# Side-chain requirements of a nanobody interface with Pcc1

The target was the transcription factor Pcc1 from Euryarchaeota.

Target sequence: MMHEAIFTFETPDTGVIVRSLLPEAETDGAGRSWGTITETSESSFEIRIRAEDLTALRAALNTWLRLVQIAEEMVQTTKKAGRTNE

Starting nanobody, numbered sequentially rather than by an antibody scheme: QWQLVESGGGLVQAGGSLRLSCTASGFTLSDYRTAWYRQTAGNEREWVAFILSNGFLVYAKSVKGRFTISRDNAKNTVYLQMNSLKPEDTAVYYCATEDDDDDDYGPDHWGQGTPVTVSS

Co-folded model of the target and the binder:
Amino acid sequence: MMHEAIFTFETPDTGVIVRSLLPEAETDGAGRSWGTITETSESSFEIRIRAEDLTALRAALNTWLRLVQIAEEMVQTTKKAGRTNE
Amino acid sequence: QWQLVESGGGLVQAGGSLRLSCTASGFTLSDYRTAWYRQTAGNEREWVAFILSNGFLVYAKSVKGRFTISRDNAKNTVYLQMNSLKPEDTAVYYCATEDDDDDDYGPDHWGQGTPVTVSS
């Protein structure tokens, strides 16, 4: 039985986050699920996850949430640090 | 000593609003991912909204634009503002926290739940 979840994210850093995460959408992390990431506006994107069961869906969601958080934190760190090598 | 206590549920007419609260004790909410889940009779719990430890907001598509998750770090409390409620939003709403490094793929702590009924 295939399960699906669609989650929306709101951030002014949508373009950067979507571009940094696109490679993850082209790979199947666990072999039992896959996800796609789609920019829906300049400040929002969606992640759509399909999985064979709820356990796989939950695992995939947790992986995507962690990746999004890491990407957001890297963007914020870059903004606070300004230029590298100064 | 870790506790999560939900409140704010009740009976409301379709089109109405409710604000749910989830207050933590024994730990700092902003160190964790906090989520609202909901469960209808005979069904599995479904994700509603998350606030990540860094403050990033995530919504299920079915509630986007109607529900807003937020956190007040001074009160150690997470809120779910639910607007434009529909009968299909009727469920028991649970607050839960998850470790960002979670390797068992599920929430570590749950509240007891607060029931919400939306009548037409």

All structures and changes in binding described here were computed from predicted complexes, and none was measured.

## CDR2 beside the target's strand and helix

The first step made the swap Val58Ser in the binder's CDR2, where valine lay against the target's Phe7, Phe9 and Leu65. The swap was predicted to strongly disfavor binding, so the starting design remained the template, the best design so far on which each step was built. The variant could not be placed reliably on the target. A small hydroxyl side chain was probably a poor match for these nonpolar neighbors.

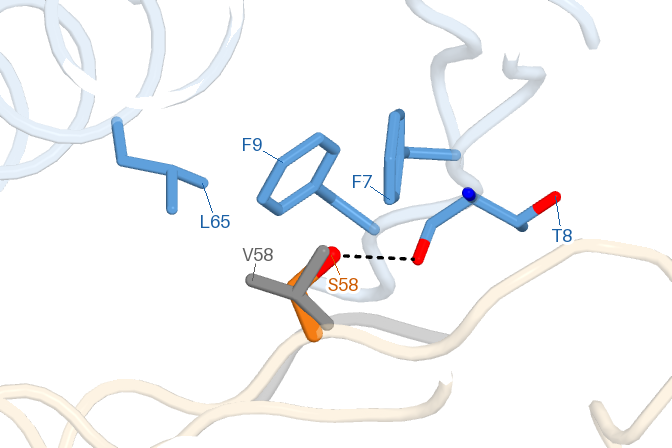
Val58Ser, with the old side chain in gray, the new one in orange, and target residues Phe7, Thr8, Phe9 and Leu65 in blue. Throughout, dashed lines are the polar contacts of just the one model drawn; the text counts only contacts that most of the models share.

Val58Phe put an aromatic ring in place of the same valine, among the target's Phe7, Phe9 and Leu65. With it in place, the binder was expected to bind far worse, and the template was kept. No dependable complex emerged. Taken with serine, this suggested a hydrophobic site with limited room.

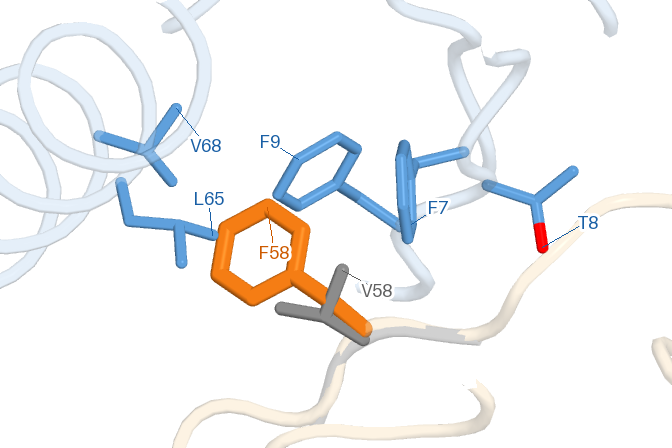
Val58Phe, laid onto the earlier design's pose, with target residues Phe7, Phe9, Leu65 and Val68.

Asn54Arg replaced a CDR2 asparagine that touched Gln69 and Glu73 on the target's helix. The modelled binding was looser, and the swap was dropped. Although arginine can pair with glutamate, the variant's position was too uncertain to show any such pairing. Its length may have outweighed the benefit of a complementary charge.

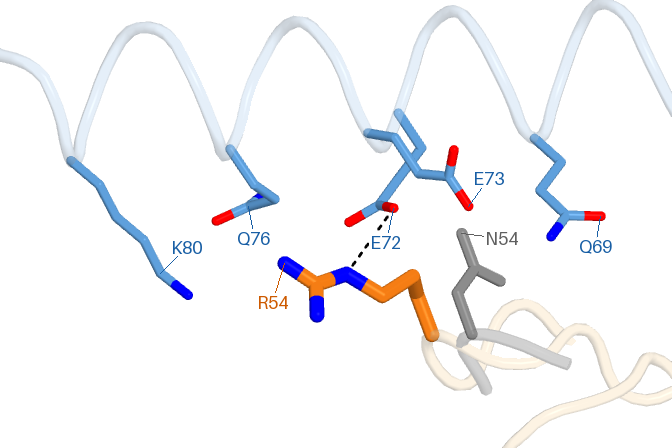
Asn54Arg beside the target's Gln69, Glu72, Glu73, Gln76 and Lys80.

## Residues facing the helix

In CDR3, Gly106Tyr replaced a glycine that only grazed the target's Asn62. This swap was predicted to favor binding, and the variant became the template. The tyrosine rested against the target's Arg58, and elsewhere the binder's Asn54 gained a hydrogen bond to the target's Glu72. Aromatic rings sit well against arginine side chains, which may explain the gain.

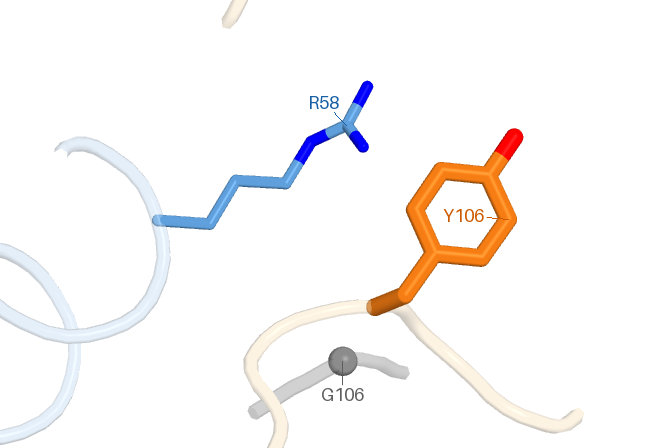
Gly106Tyr with the target's Arg58.

Phe50Tyr added a hydroxyl to a CDR2 ring that contacted the target's Phe7, Leu61 and Leu65. With tyrosine there, the binder was computed to bind much worse than the template, and the swap was discarded. No trustworthy arrangement of the chains was found. The hydroxyl would probably have been buried among nonpolar groups without a hydrogen-bonding partner.

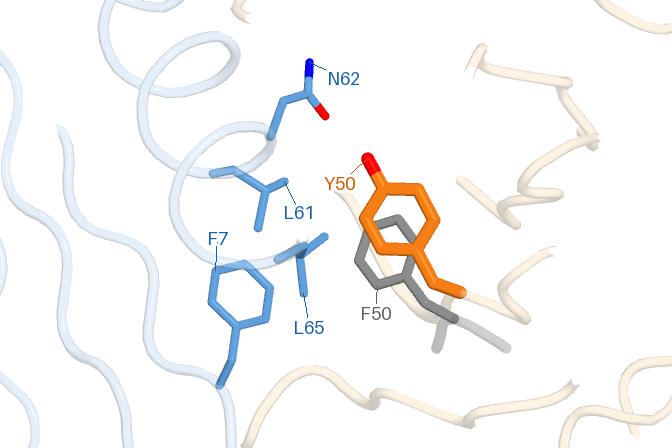
Phe50Tyr among the target's Phe7, Leu61, Asn62 and Leu65.

Phe50Glu exchanged the same ring for an acidic side chain. The prediction was for far looser binding, and phenylalanine stayed. The variant's contacts could not be assigned, but stripping water from a carboxylate to bury it in a hydrophobic patch is costly, making this a likely cause.

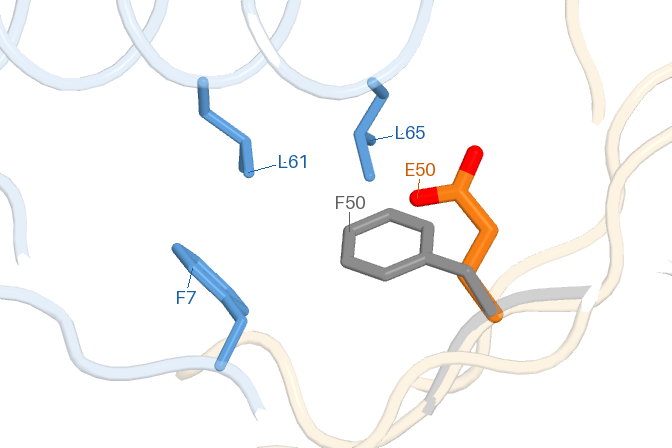
Phe50Glu, superimposed on the earlier design's pose, with the target's Phe7, Leu61 and Leu65.

Phe50Leu offered the target's Phe7, Leu61 and Leu65 an aliphatic partner in place of that ring. In the model it heavily disfavored binding and was not retained. Again the complex was poorly defined. Hydrophobicity alone thus seemed insufficient, and the swaps at this position together pointed to a need for a large, flat, wholly nonpolar side chain.

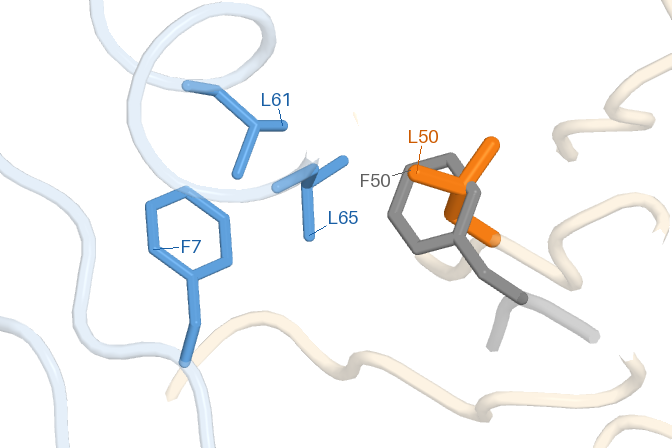
Phe50Leu with target residues Phe7, Leu61 and Leu65.

Asn54Asp changed the charge but hardly the shape of an asparagine that now touched the target's Gln69 and hydrogen-bonded to its Glu72. With aspartate in place, the binder was expected to bind far worse, so the template stood. No reliable binding geometry was obtained. Aspartate lacks the amide's hydrogen-bond donor and was probably repelled by the target's Glu72 and Glu73. With the arginine result, this argued for a short, neutral, polar residue.

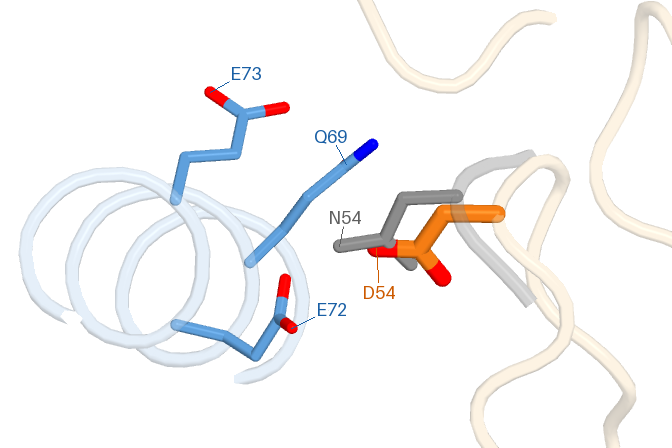
Asn54Asp near the target's Gln69, Glu72 and Glu73.

In CDR1, Arg33Phe replaced an arginine that hydrogen-bonded to the target's Asn62 and lay along its Leu65. The variant was predicted to bind much more loosely and was set aside. Its placement was uncertain, but a phenyl ring cannot donate the hydrogen bond, and that loss plausibly contributed.

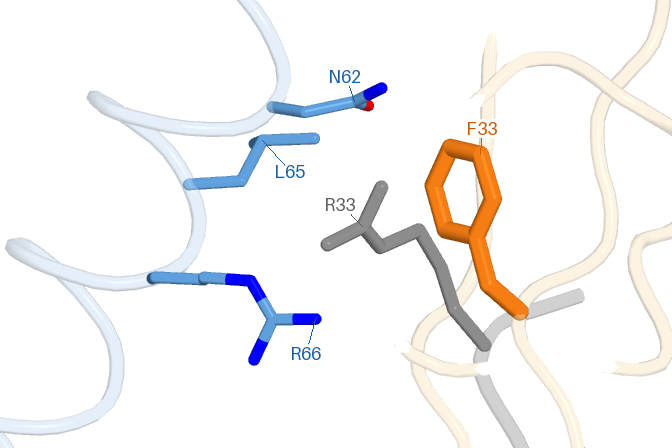
Arg33Phe with the target's Asn62, Leu65 and Arg66.

## The strand edge and the CDR3 flank

Phe56Val reduced a CDR2 side chain that sat between the target's Phe9 and Thr11 and its helix residues Val68 and Glu72. The swap favored binding in the prediction and joined Tyr106 in the template. Valine reached the same target residues, while the binder's Leu57 gained a backbone hydrogen bond with the target's Glu10. The binder's Asn54 moved its hydrogen bond from the target's Glu72, which it still touched, to the backbone of Gln69.

In exchange, the binder's Lys61 lost a salt bridge to the target's Glu46, and its Lys64 lost packing against the target's Glu10. The smaller, β-branched residue, well suited to strands, may have let CDR2 pair further along the target's strand edge.

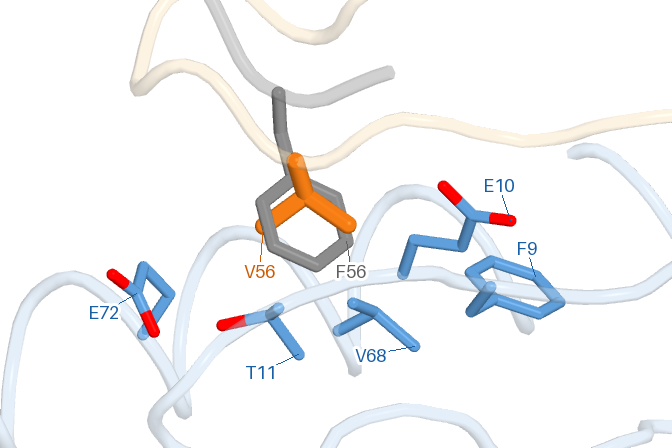
Phe56Val amid the target's Phe9, Glu10, Thr11, Val68 and Glu72.

Asp103Glu lengthened a CDR3 side chain that formed a salt bridge with the target's Arg66. With glutamate in place, the binder was expected to bind about as well as the template, which was left unchanged. The new residue made no persistent contact with the target. The salt bridge therefore seemed to contribute little, as is common for ion pairs exposed to water.

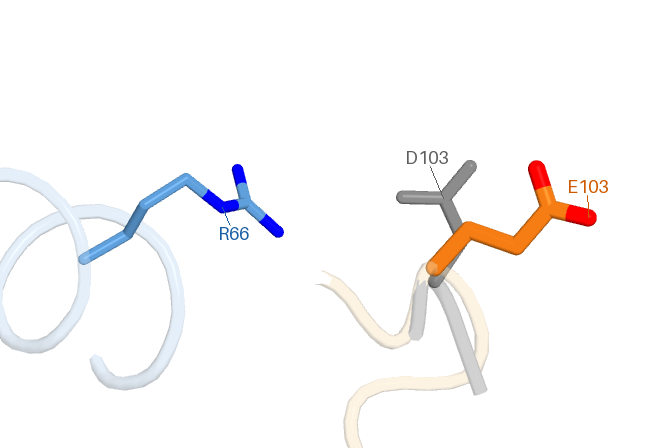
Asp103Glu and the target's Arg66.

Tyr59Gln altered a CDR2 residue whose backbone hydrogen-bonded with that of the target's Thr8, and which also leaned on the target's Glu10. The computed binding was looser, and the swap was not kept. Glutamine preserved the backbone bond but lost the Glu10 contact, suggesting that the tyrosine side chain provided useful packing. The binder's Asp103 also lost its bridge to the target's Arg66, though the preceding step made that a less likely cause.

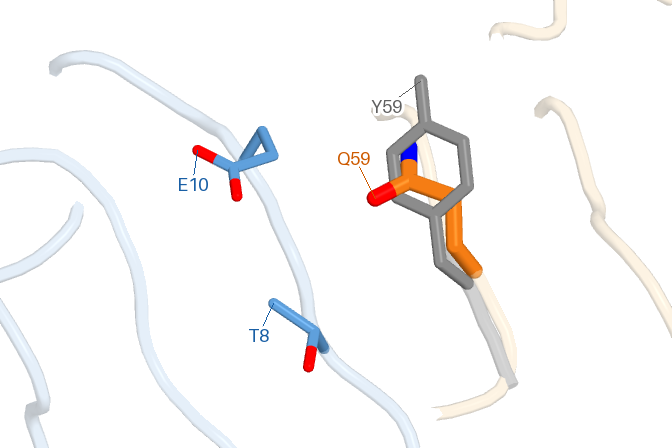
Tyr59Gln beside the target's Thr8 and Glu10.

Leu57Tyr enlarged the CDR2 residue that met the target through a backbone hydrogen bond with Glu10. It was predicted to disfavor binding, and leucine was retained. Tyrosine made the same bond, so the contacts did not explain the decline.

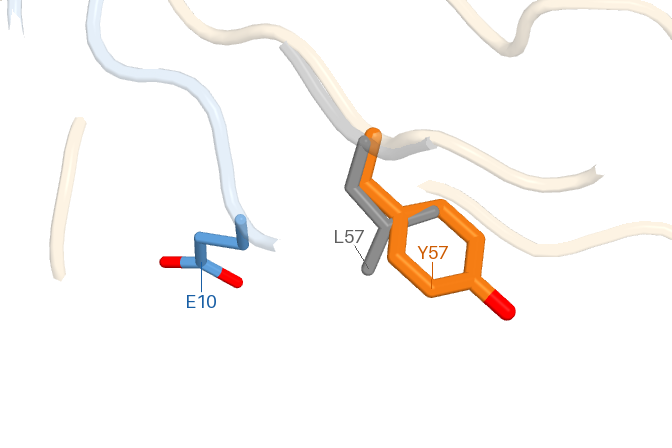
Leu57Tyr with target residue Glu10.

Val58Ile added a single carbon to the valine lodged against the target's Phe7, Phe9 and Leu65. With isoleucine there, the modelled binder bound worse, and valine stayed. Isoleucine touched the same residues, so no lost contact accounted for the result. Alongside the larger penalties for serine and phenylalanine, it suggested a pocket closely fitted to valine.

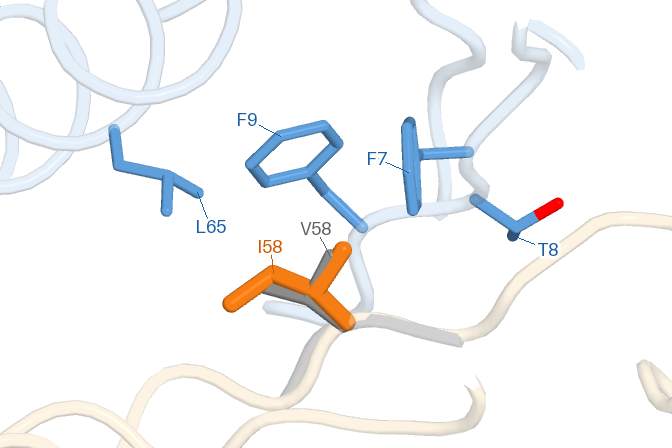
Val58Ile among the target's Phe7, Thr8, Phe9 and Leu65.

Tyr105Gly removed a CDR3 side chain that lay across the target's Arg58, Ala59 and Asn62. The variant was predicted to bind more tightly and became the template, carrying Val56 and Tyr106 with it. Glycine only brushed the target's Asn62, so the contacts offered no reason for the gain. Possibly its backbone freedom eased strain in the loop next to the binder's Tyr106.

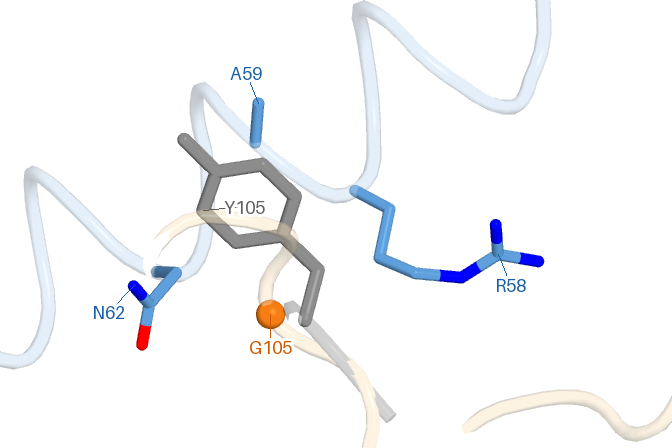
Tyr105Gly facing the target's Arg58, Ala59 and Asn62.

## The rim of the hydrophobic patch

Leu52Thr placed a shorter, polar residue in CDR2, where leucine pressed against the target's Gln69. The swap strongly disfavored binding in the model and was rejected. Threonine no longer met Gln69 and made only a glancing contact with the target's Leu65.

The binder's Gly105 gained a backbone hydrogen bond to the target's Arg58, but that arginine lost its salt bridge with the binder's Glu44 and its contact with the binder's Trp47. The binder's Val58 also parted from the target's Leu65. These scattered changes suggested that leucine helped to seat the whole binder on the helix.

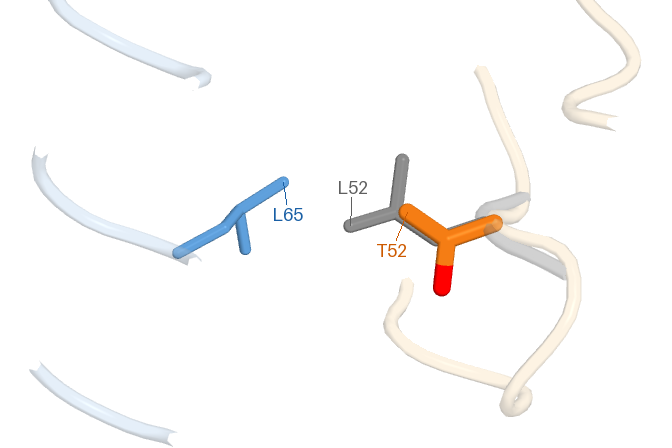
Leu52Thr, with the old binder laid onto the new pose, near the target's Leu65.

Tyr59Trp enlarged the aromatic residue that paired with the backbone of the target's Thr8 and touched its Glu10. With tryptophan in place, the binder was expected to bind far worse, and the template was unchanged. Both interactions survived, leaving the loss unexplained by the contacts. Since glutamine had also fallen short, the site may have depended on tyrosine's particular size and shape.

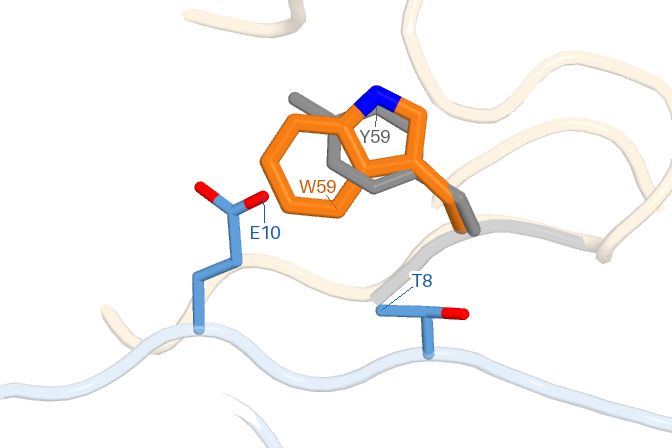
Tyr59Trp next to the target's Thr8 and Glu10.

Arg33Phe was then made on the template containing Val56 and Gly105. Here the arginine still hydrogen-bonded to the target's Asn62 and touched its Leu65, but also lay near the like charge of the target's Arg66. The predicted binding was much looser, and arginine was kept. As before, no credible complex was obtained. Any relief of repulsion was apparently outweighed by the loss of arginine's hydrogen bond or flexible reach.

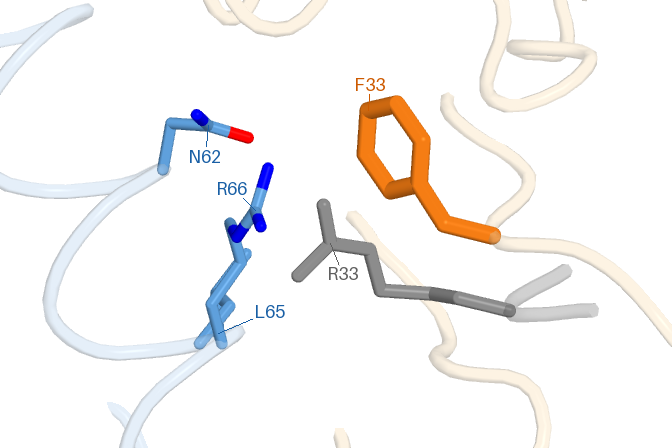
Arg33Phe alongside target residues Asn62, Leu65 and Arg66.

## The interface as a whole

The best design combined Phe56Val, Tyr105Gly and Gly106Tyr. It was predicted to bind far better than the starting nanobody, and its interface was modelled with confidence.

Final sequence: QWQLVESGGGLVQAGGSLRLSCTASGFTLSDYRTAWYRQTAGNEREWVAFILSNGVLVYAKSVKGRFTISRDNAKNTVYLQMNSLKPEDTAVYYCATEDDDDDDGYPDHWGQGTPVTVSS

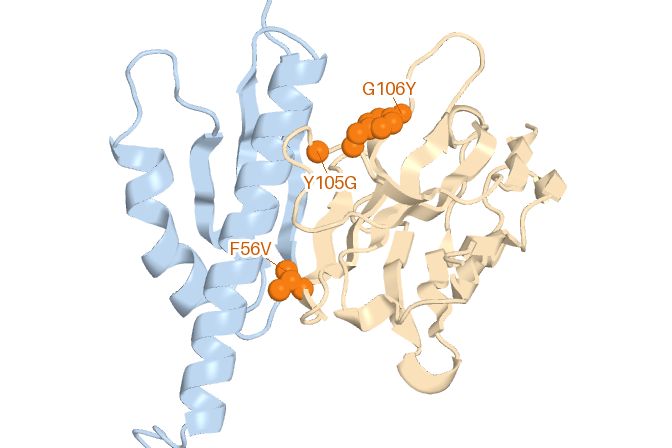
The final complex, with the target in pale blue, the binder in pale orange and the side chains that differ from the start as orange spheres.

The predictions favored a binder that covered the nonpolar patch formed by Pcc1's Phe7, Phe9, Leu61 and Leu65 with closely fitting side chains: phenylalanine at binder position 50 and valine at 58. Around these, they favored the binder's hydrogen-bonding Arg33, hydrophobic Leu52 and neutral Asn54 against the helix. Along the target's strand, the binder's Leu57, Tyr59 and Lys61 made backbone hydrogen bonds, and the side chains at 57 and 59 mattered even when those bonds persisted. The binder's Glu44, Trp47, Ser53 and Lys64 also contacted the target, but were not varied.

The predicted gains came from a compact valine at binder position 56, a tyrosine at 106 against the target's Arg58 and, with that tyrosine present, a glycine at 105. The salt bridge from position 103 appeared dispensable. The predictions argued against polar or differently sized residues at 50 and 58, a charge of either sign at 54, phenylalanine at 33, threonine at 52, tyrosine at 57, and glutamine or tryptophan at 59.